# Shaping a minibinder for a YgjP-like metallopeptidase

The target is a bacterial YgjP-like metallopeptidase domain-containing protein.

Target sequence: MAQQKLTPLADAESRRLATLEKRYRNAARIQIESRVTHYHPITGGNYTSVTIRDQKSRWGSCSSRGTLSFNYRLIFAPPVVLDYVVVHELCHLTQMNHSRDFWDMVASVMPDYKIQKTWLREHGHELTLENHLRRLGIPVTLD

Starting binder sequence: GEEEAMDRKDLFIIALDILLRFNGGSLRQLKRLLRMYDEDPERGNRRLAELQAAAAEAAADEQR

Co-folded model of the target and the binder:
């Protein structure tokens, strides 16, 4: 039996959306860590941790300390696009700039990487929780 | 209560969405399974478990 207070219904919807976001962040962590484990033996290098972020300006990064960071919104992308970002950041463990050697390494793992790179450039802005929920037919009613 | 029932459907939606997208499913299949859950949550959950088992078997084959 619902015991909701007379507080704004917006608080309840905001908590629901936060719960959905949290579940997708957890799923992103699981999926991304699985793909890192899959590709790491192929690309080499050393990393210390994998973190999940929600940053506006990037899909992934690799720090000098070996922290691999990934935007959780990759969970909304096609699986091969998520894999591309994982491979990209793993390659930074040994190739810190975007040299020819870097792209040769990416291509050795993913020969068609340019397709995923182009897709992300063209469609990355669409990868939001709200857009994904709407695509699934799930109501998003915050105003 | 209603909040508890809502959380279980949300978990079903998320689990199904992730499963289908990473295992070759479609949005049409996802929406059909959501209608199944709305009509009979036990049947919906049973179907999800079947799909999860199939995906786990396919993943095990990939590791070989």
């Amino acid at each position: 039996m619902a015991q909701q207070k007379l507080t704004p219904l917006a608080d309840a919807e905001s908590r629901r959306l936060a719960t959905l976001e949290k579940r997708y962040r957890n799923a992103a962590r699981i999926q991304i860590e699985s793909r890192v484990t899959h590709y790491h033996p192929i690309t080499g290098g050393n990393y210390t941790s994998v973190t999940i972020r929600d940053q506006k300006s990037r899909w992934g990064s690799c720090s000098s300390r070996g922290t691999l960071s990934f935007n959780y919104r990759l969970i909304f992308a096609p699986p091969v696009v998520l894999d591309y970002v994982v491979v990209h950041e793993l390659c930074h463990l040994t190739q810190m700039n975007h040299s020819r050697d870097f792209w040769d390494m990416v291509a050795s793992v993913m020969p068609d990487y340019k397709i995923q790179k182009t897709w992300l450039r063209e469609h990355g802005h669409e990868l939001t929780l709200e857009n994904h929920l709407r695509r699934l037919g799930i109501p998003v009613t915050l105003d | 209560g209603e909040e508890e029932a809502m959380d279980r459907k949300d978990l079903f939606i998320i689990a199904l969405d992730i499963l289908l997208r990473f295992n070759g499913g479609s949005l049409r299949q996802l929406k059909r399974l959501l209608r199944m859950y709305d009509e009979d949550p036990e049947r919906g959950n049973r179907r999800l478990a079947e799909l999860q088992a199939a995906a786990a078997e396919a993943a095990a084959d990939e590791q070989r």

None of these binders was made or assayed; every structure and binding effect is a prediction.

## Along the binder's first helix

Problem: The starting design is the first template. Its Asp17 hydrogen-bonds to target Tyr24 and His132 and rests against Leu136. What does proline in place of Asp17 do to predicted affinity?

Solution: It reduces it sharply, and the template stays. No reliable bound structure emerges. Proline cannot make those hydrogen bonds and tends to break helices, so either effect could be responsible.

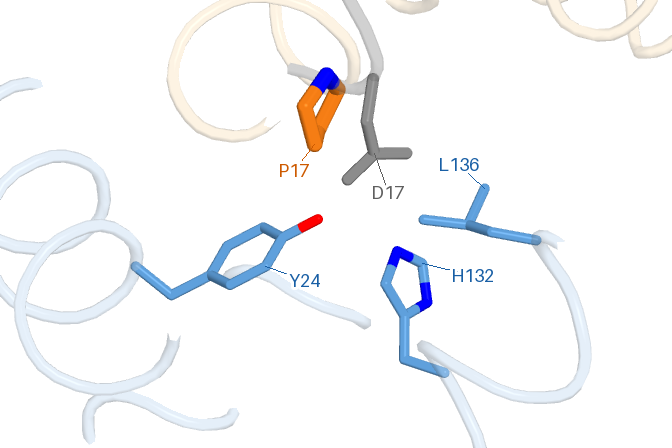
Proline (orange) in place of Asp17 (gray), laid onto the template's pose, with target Tyr24, His132 and Leu136 in blue. The close-ups each come from a single predicted structure, whose polar contacts are dashed; a bond that most other predictions lack is treated as absent in the text.

Problem: Binder Met6 only grazes target Arg16. Is it true that phenylalanine in place of Met6 leaves binding unaffected?

Solution: Yes, predicted binding is essentially unaffected, and the swap is not kept. The ring lies against Arg16, while binder Leu30 loses contact with target Leu136. An added contact need not bring a net gain.

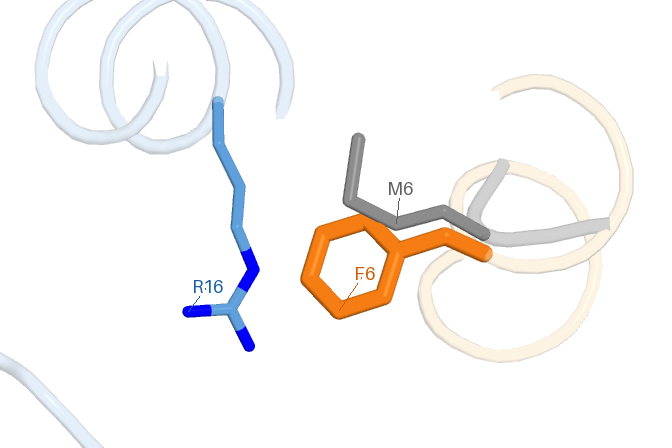
Phenylalanine in place of Met6, beside target Arg16.

Problem: A mutant has methionine in place of Gly1, glutamate in place of Met6 and asparagine in place of Asp17. Gly1, at the binder's tip, has no steady partner, Met6 brushes target Arg16, and Asp17 bonds to target Tyr24 and His132. Does the target get a stronger partner than the template?

Solution: No, a weaker one is predicted, and the template stays. The mutant cannot be placed on the target with confidence. Losing the charge at position 17 may weaken its hydrogen bonds, but the three swaps cannot be separated.

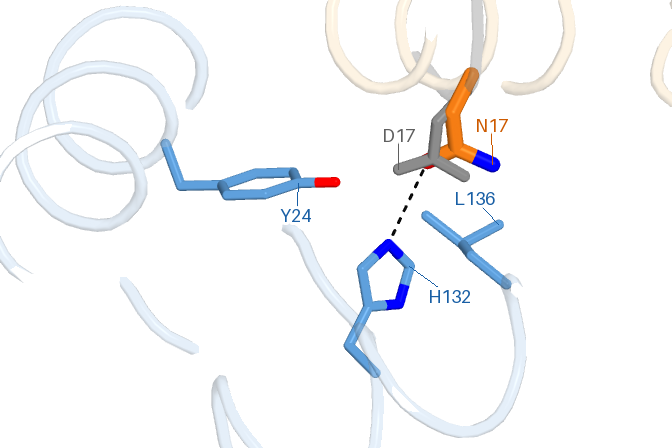
Asparagine in place of Asp17, with target Tyr24, His132 and Leu136.

## Facing target Arg23

Problem: Binder Leu11, in the first helix, leans on target Arg23. What is the expected binding consequence of glutamate in place of Leu11?

Solution: Improvement. This mutant becomes the template. Glu11 keeps the packing and adds a salt bridge to Arg23, and binder Ile18 gains contact with target Ile75. Glutamate probably suits arginine because it offers both a short carbon stem and an opposite charge.

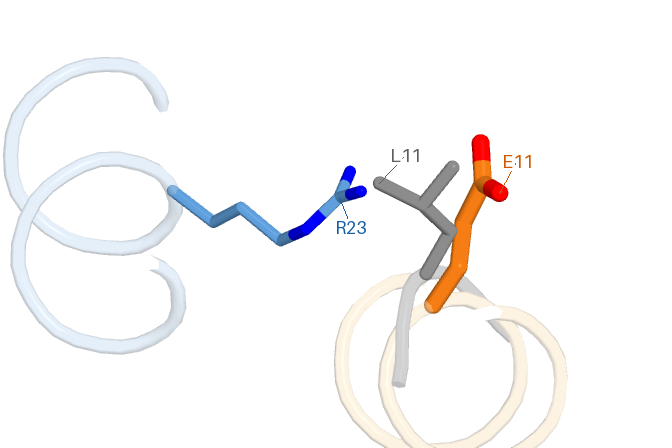
Glutamate in place of Leu11, beside target Arg23.

Problem: One turn along, binder Ile14 sits against target Leu20, Arg23 and Tyr24. How does valine in place of Ile14 affect recognition of the target?

Solution: Predicted recognition improves greatly, and Val14 joins Glu11 in the template. Valine still meets Arg23 and Tyr24 but no longer reaches Leu20. The contacts alone do not explain the gain; perhaps space is tight and shedding one carbon lets the helix settle better.

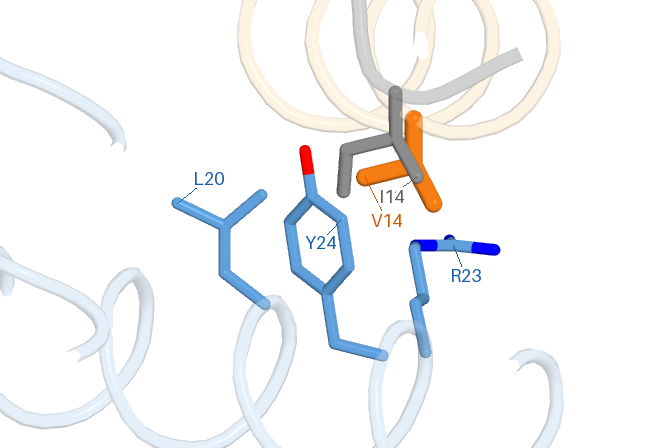
Valine in place of Ile14, with target Leu20, Arg23 and Tyr24.

## Toward the ends of the first helix

Problem: A mutant carries alanine in place of Glu11, valine in place of Ile13 and leucine in place of Phe22. In the template, Glu11 pairs with target Arg23, Ile13 touches target Ile138, and Phe22 spreads over target Gln31, Arg35, Ile75, Pro79 and Leu82. What happens to affinity?

Solution: Predicted affinity falls steeply, and the template stays. The binder shifts on the target. Ala11 hardly reaches Arg23, Val13 touches target Leu136 and Ile138, and Leu22 meets only target Ala27 and Gln31. Binder Asp7 also loses its salt bridge to Arg23. Weakening several footholds together may let the helix slide, though no single swap can be blamed.

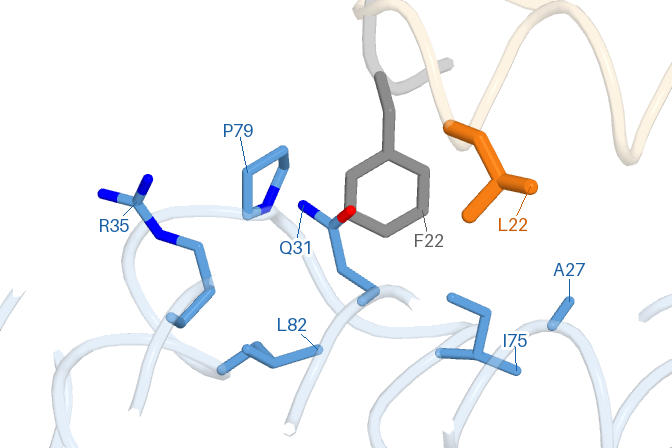
Leucine in place of Phe22, with target Ala27, Gln31, Arg35, Ile75, Pro79 and Leu82.

Problem: Binder Asp7 pairs with target Arg23, Ile18 contacts target Tyr24, Ala27, Gln31 and Ile75, and Phe22 covers the patch around target Pro79. Is binding unaffected by glycine in place of Asp7, methionine in place of Ile18 and glutamate in place of Phe22?

Solution: Yes, computed binding is about the same, and the template stays. Both salt bridges to Arg23 disappear, and Met18 keeps all of isoleucine's partners except Gln31. Glu22 forms a salt bridge with target Arg35, and both it and binder Arg21 hydrogen-bond to Gln31. Gains may offset losses, or each swap may matter little.

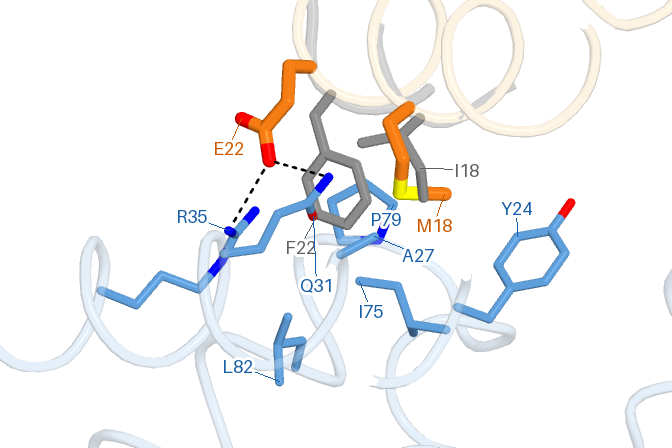
Methionine in place of Ile18 and glutamate in place of Phe22, with target residues including Tyr24, Gln31, Arg35 and Ile75.

Problem: Glutamate in place of Asp7 lengthens a binder side chain that forms a salt bridge with target Arg23. Does this make a stronger partner than the template?

Solution: No, an equivalent one is predicted, so Asp7 stays. Glu7 only skims Arg23, and binder Glu11 loses its salt bridge there too. In this template, those particular bridges appear dispensable.

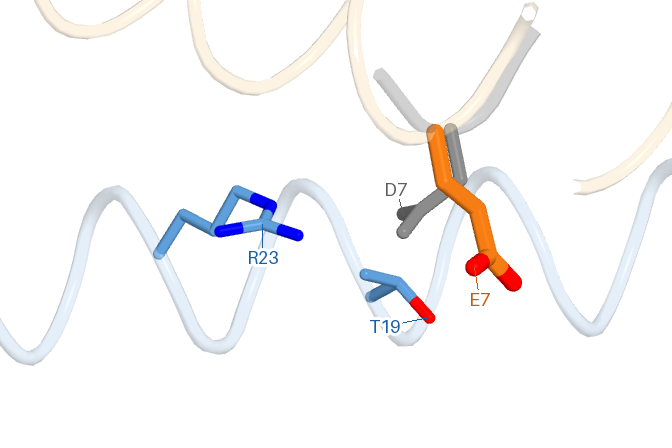
Glutamate in place of Asp7, with target Thr19 and Arg23.

Problem: Binder Phe22 touches target Gln31, Arg35, Ile75, Pro79 and Leu82. Which verdict describes the predicted binding consequence of tyrosine in place of Phe22?

Solution: None. The template keeps Phe22. Tyrosine retains only the contacts with Gln31 and Pro79, which suggests that phenylalanine's wider packing is not essential.

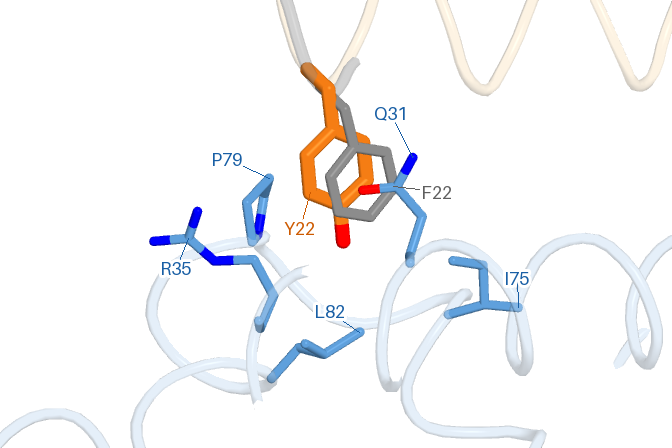
Tyrosine in place of Phe22, with target Gln31, Arg35, Ile75, Pro79 and Leu82.

## Around target Tyr24 and Gln31

Problem: Binder Val14 nestles against target Arg23 and Tyr24. What is the effect of tryptophan in place of Val14 on recognition?

Solution: Modelled recognition suffers badly, and Val14 stays. Tryptophan additionally reaches target Leu20 and Ala27 and hydrogen-bonds to the backbone of Arg23. However, binder Met6 moves from target Arg16 to Thr19, Leu20 and Arg23, and binder Glu3 and Asp7 lose their salt bridges to target Arg15 and Arg23. The bulky ring probably disturbs how the helix sits, consistent with valine outperforming isoleucine.

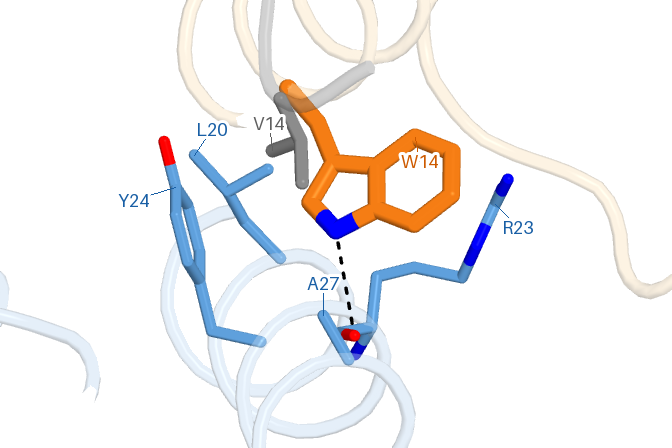
Tryptophan in place of Val14, with target Leu20, Arg23, Tyr24 and Ala27.

Problem: Binder Ile18 lies among target Tyr24, Ala27, Gln31 and Ile75. What does leucine in place of Ile18 do to affinity?

Solution: It reduces predicted affinity, and the swap is dropped. Leu18 loses Gln31, but so did Met18 in a mutant that held level. Farther away, binder Met6 leaves target Arg16, binder Asp7 loses its salt bridge, and binder Glu4 replaces Glu3 opposite target Arg15. Leucine's fork, farther from the backbone than isoleucine's, may fit awkwardly and nudge the helix.

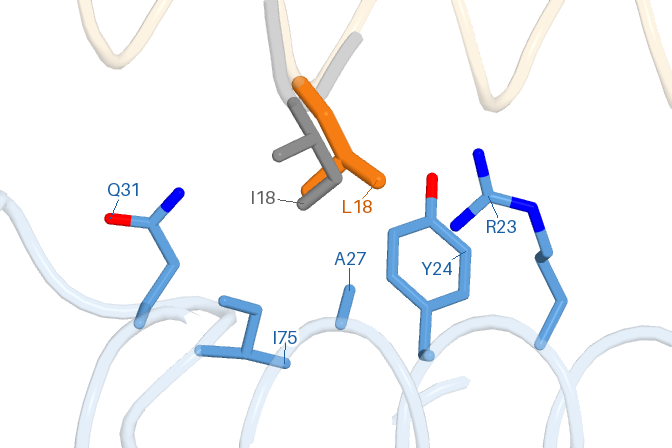
Leucine in place of Ile18, with target Arg23, Tyr24, Ala27, Gln31 and Ile75.

Problem: Binder Val14 touches target Arg23 and Tyr24, Asp17 bonds to target Tyr24 and His132, and Phe22 covers the patch around target Pro79. Is it true that asparagine in place of Val14, serine in place of Asp17 and tyrosine in place of Phe22 leave binding unaffected?

Solution: No, binding is expected to drop a long way, and the template stays. No dependable bound arrangement is found. Since Tyr22 alone is tolerated, suspicion falls on the other two swaps: Asn14 puts a polar group at a packing site, and Ser17 is uncharged and may be too short to reach both partners.

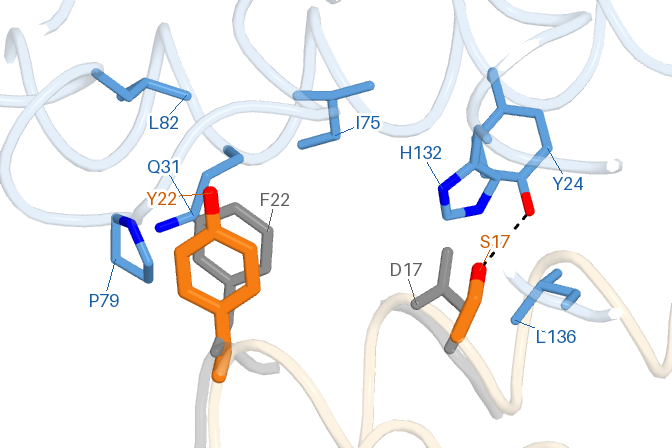
Tyrosine in place of Phe22 and serine in place of Asp17, with target residues including Tyr24, Gln31, Pro79 and His132.

Problem: Glutamate in place of Phe22, now alone, removes the binder's ring from target Gln31, Arg35, Ile75, Pro79 and Leu82. Does the target gain a stronger partner?

Solution: No, the predicted partner is equivalent, and Phe22 stays. Glu22 rests on Gln31 and forms a salt bridge with Arg35, while binder Arg21 gains a hydrogen bond to the backbone of target Ala77. Polar contacts can apparently stand in for hydrophobic packing on this mixed surface.

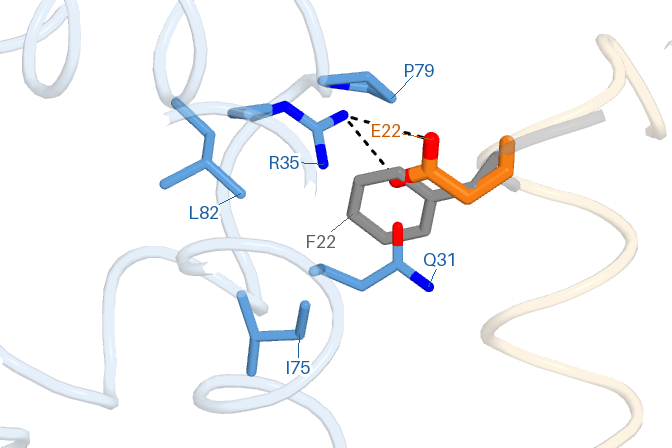
Glutamate in place of Phe22, with target Gln31, Arg35, Ile75, Pro79 and Leu82.

## Near target Arg16 and Leu136

Problem: Binder Asp10, in the first helix, forms a salt bridge with target Arg16 and lies against it and Leu20. What is the computed binding consequence of glutamine in place of Asp10?

Solution: Decline. It is a large one, and Asp10 stays. Gln10 still touches Leu20 and hydrogen-bonds to the backbone of Arg16, but the salt bridge is gone. A neutral hydrogen bond seems a poor substitute for this charge pair, although the extra length may also contribute.

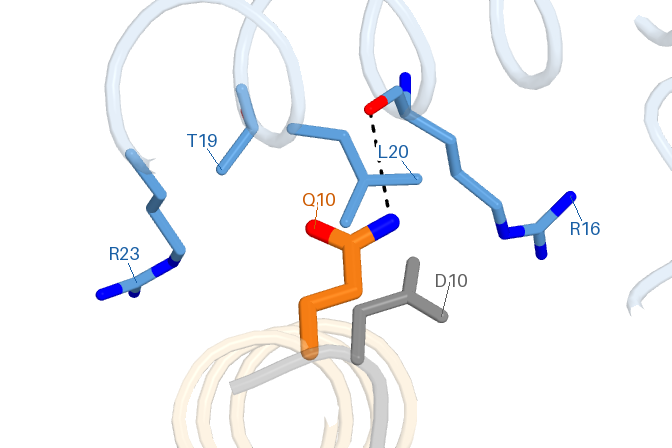
Glutamine in place of Asp10, with target Arg16, Thr19, Leu20 and Arg23.

Problem: Binder Lys9 has no steady target contact, Ile18 meets target Tyr24, Ala27, Gln31 and Ile75, and Leu30, in the second helix, just brushes target Leu136. How does recognition respond to arginine in place of Lys9, threonine in place of Ile18 and phenylalanine in place of Leu30?

Solution: Predicted recognition improves, and all three swaps enter the template. Phe30 settles against Leu136, and Thr18 keeps Tyr24, Ala27 and Ile75. Arg9 comes close to target Arg16, a like charge that would normally repel it. The gain may come from the ring's reach or from threonine's compact, isoleucine-like branching, but no mutant isolates either.

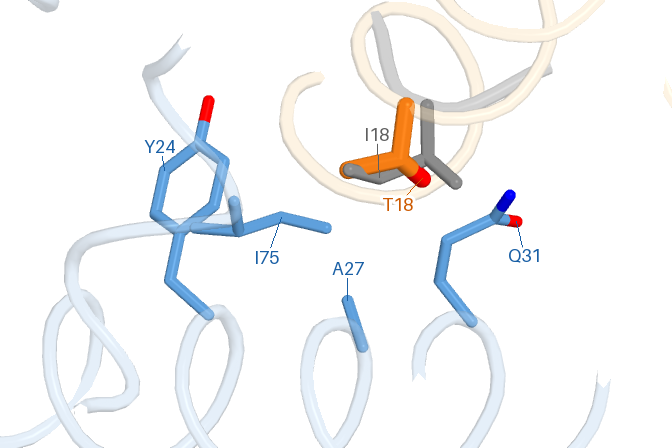
Threonine in place of Ile18, with target Tyr24, Ala27, Gln31 and Ile75.

Problem: Binder Leu27, also in the second helix, touches target Leu136. What does phenylalanine in place of Leu27 do to affinity?

Solution: It leaves predicted affinity about where it is, and Leu27 stays. Phe27 meets the same Leu136, so the larger side chain seems to add nothing useful.

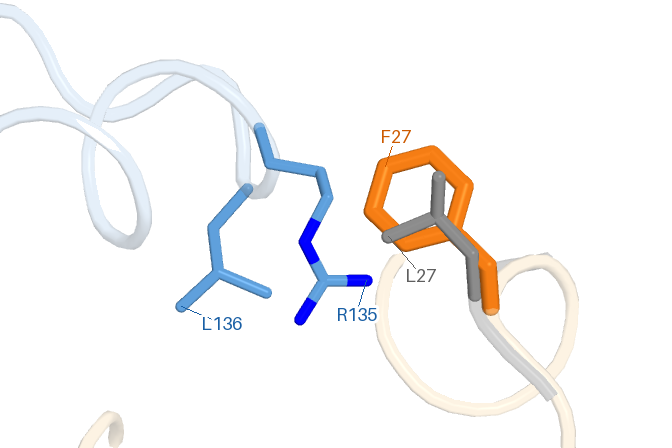
Phenylalanine in place of Leu27, with target Arg135 and Leu136.

## The whole interface

The best design overall carries Arg9, Glu11, Val14, Thr18 and Phe30. It is predicted to bind far better than the starting design, and its interface is modelled with confidence.

Final binder sequence: GEEEAMDRRDEFIVALDTLLRFNGGSLRQFKRLLRMYDEDPERGNRRLAELQAAAAEAAADEQR

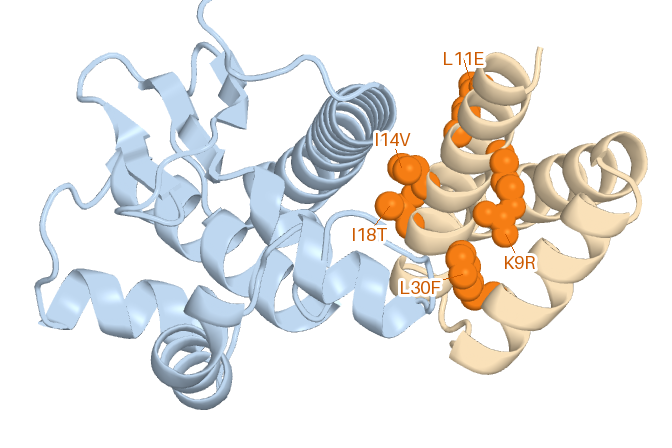
The final complex, with the target pale blue, the binder pale orange and side chains that differ from the start as orange spheres.

The predictions favor a binder whose first helix carries the interface through positions 10, 14 and 17. They call for aspartate at 10 to pair with target Arg16, a small hydrophobic valine at 14 against target Arg23 and Tyr24, and aspartate at 17 to hydrogen-bond with target Tyr24 and His132. Glutamate is preferred to leucine at 11, although its salt bridge to Arg23 is absent from the final model.

Binder position 18 does well with isoleucine or, alongside Arg9 and Phe30, threonine. Hydrophobic side chains at 27 and 30 cover target Leu136. Positions 6 and 7 allow some latitude, and 22 accepts phenylalanine, tyrosine or glutamate.

The predictions argue against glutamine at 10, bulk at 14, proline at 17 and leucine at 18. Every mutant lacking Asp17 fares worse, though the asparagine and serine versions also carry other swaps. Overall, they favor well-placed acids and a compact fit at the centre of the helix over side chains that simply touch more of the target.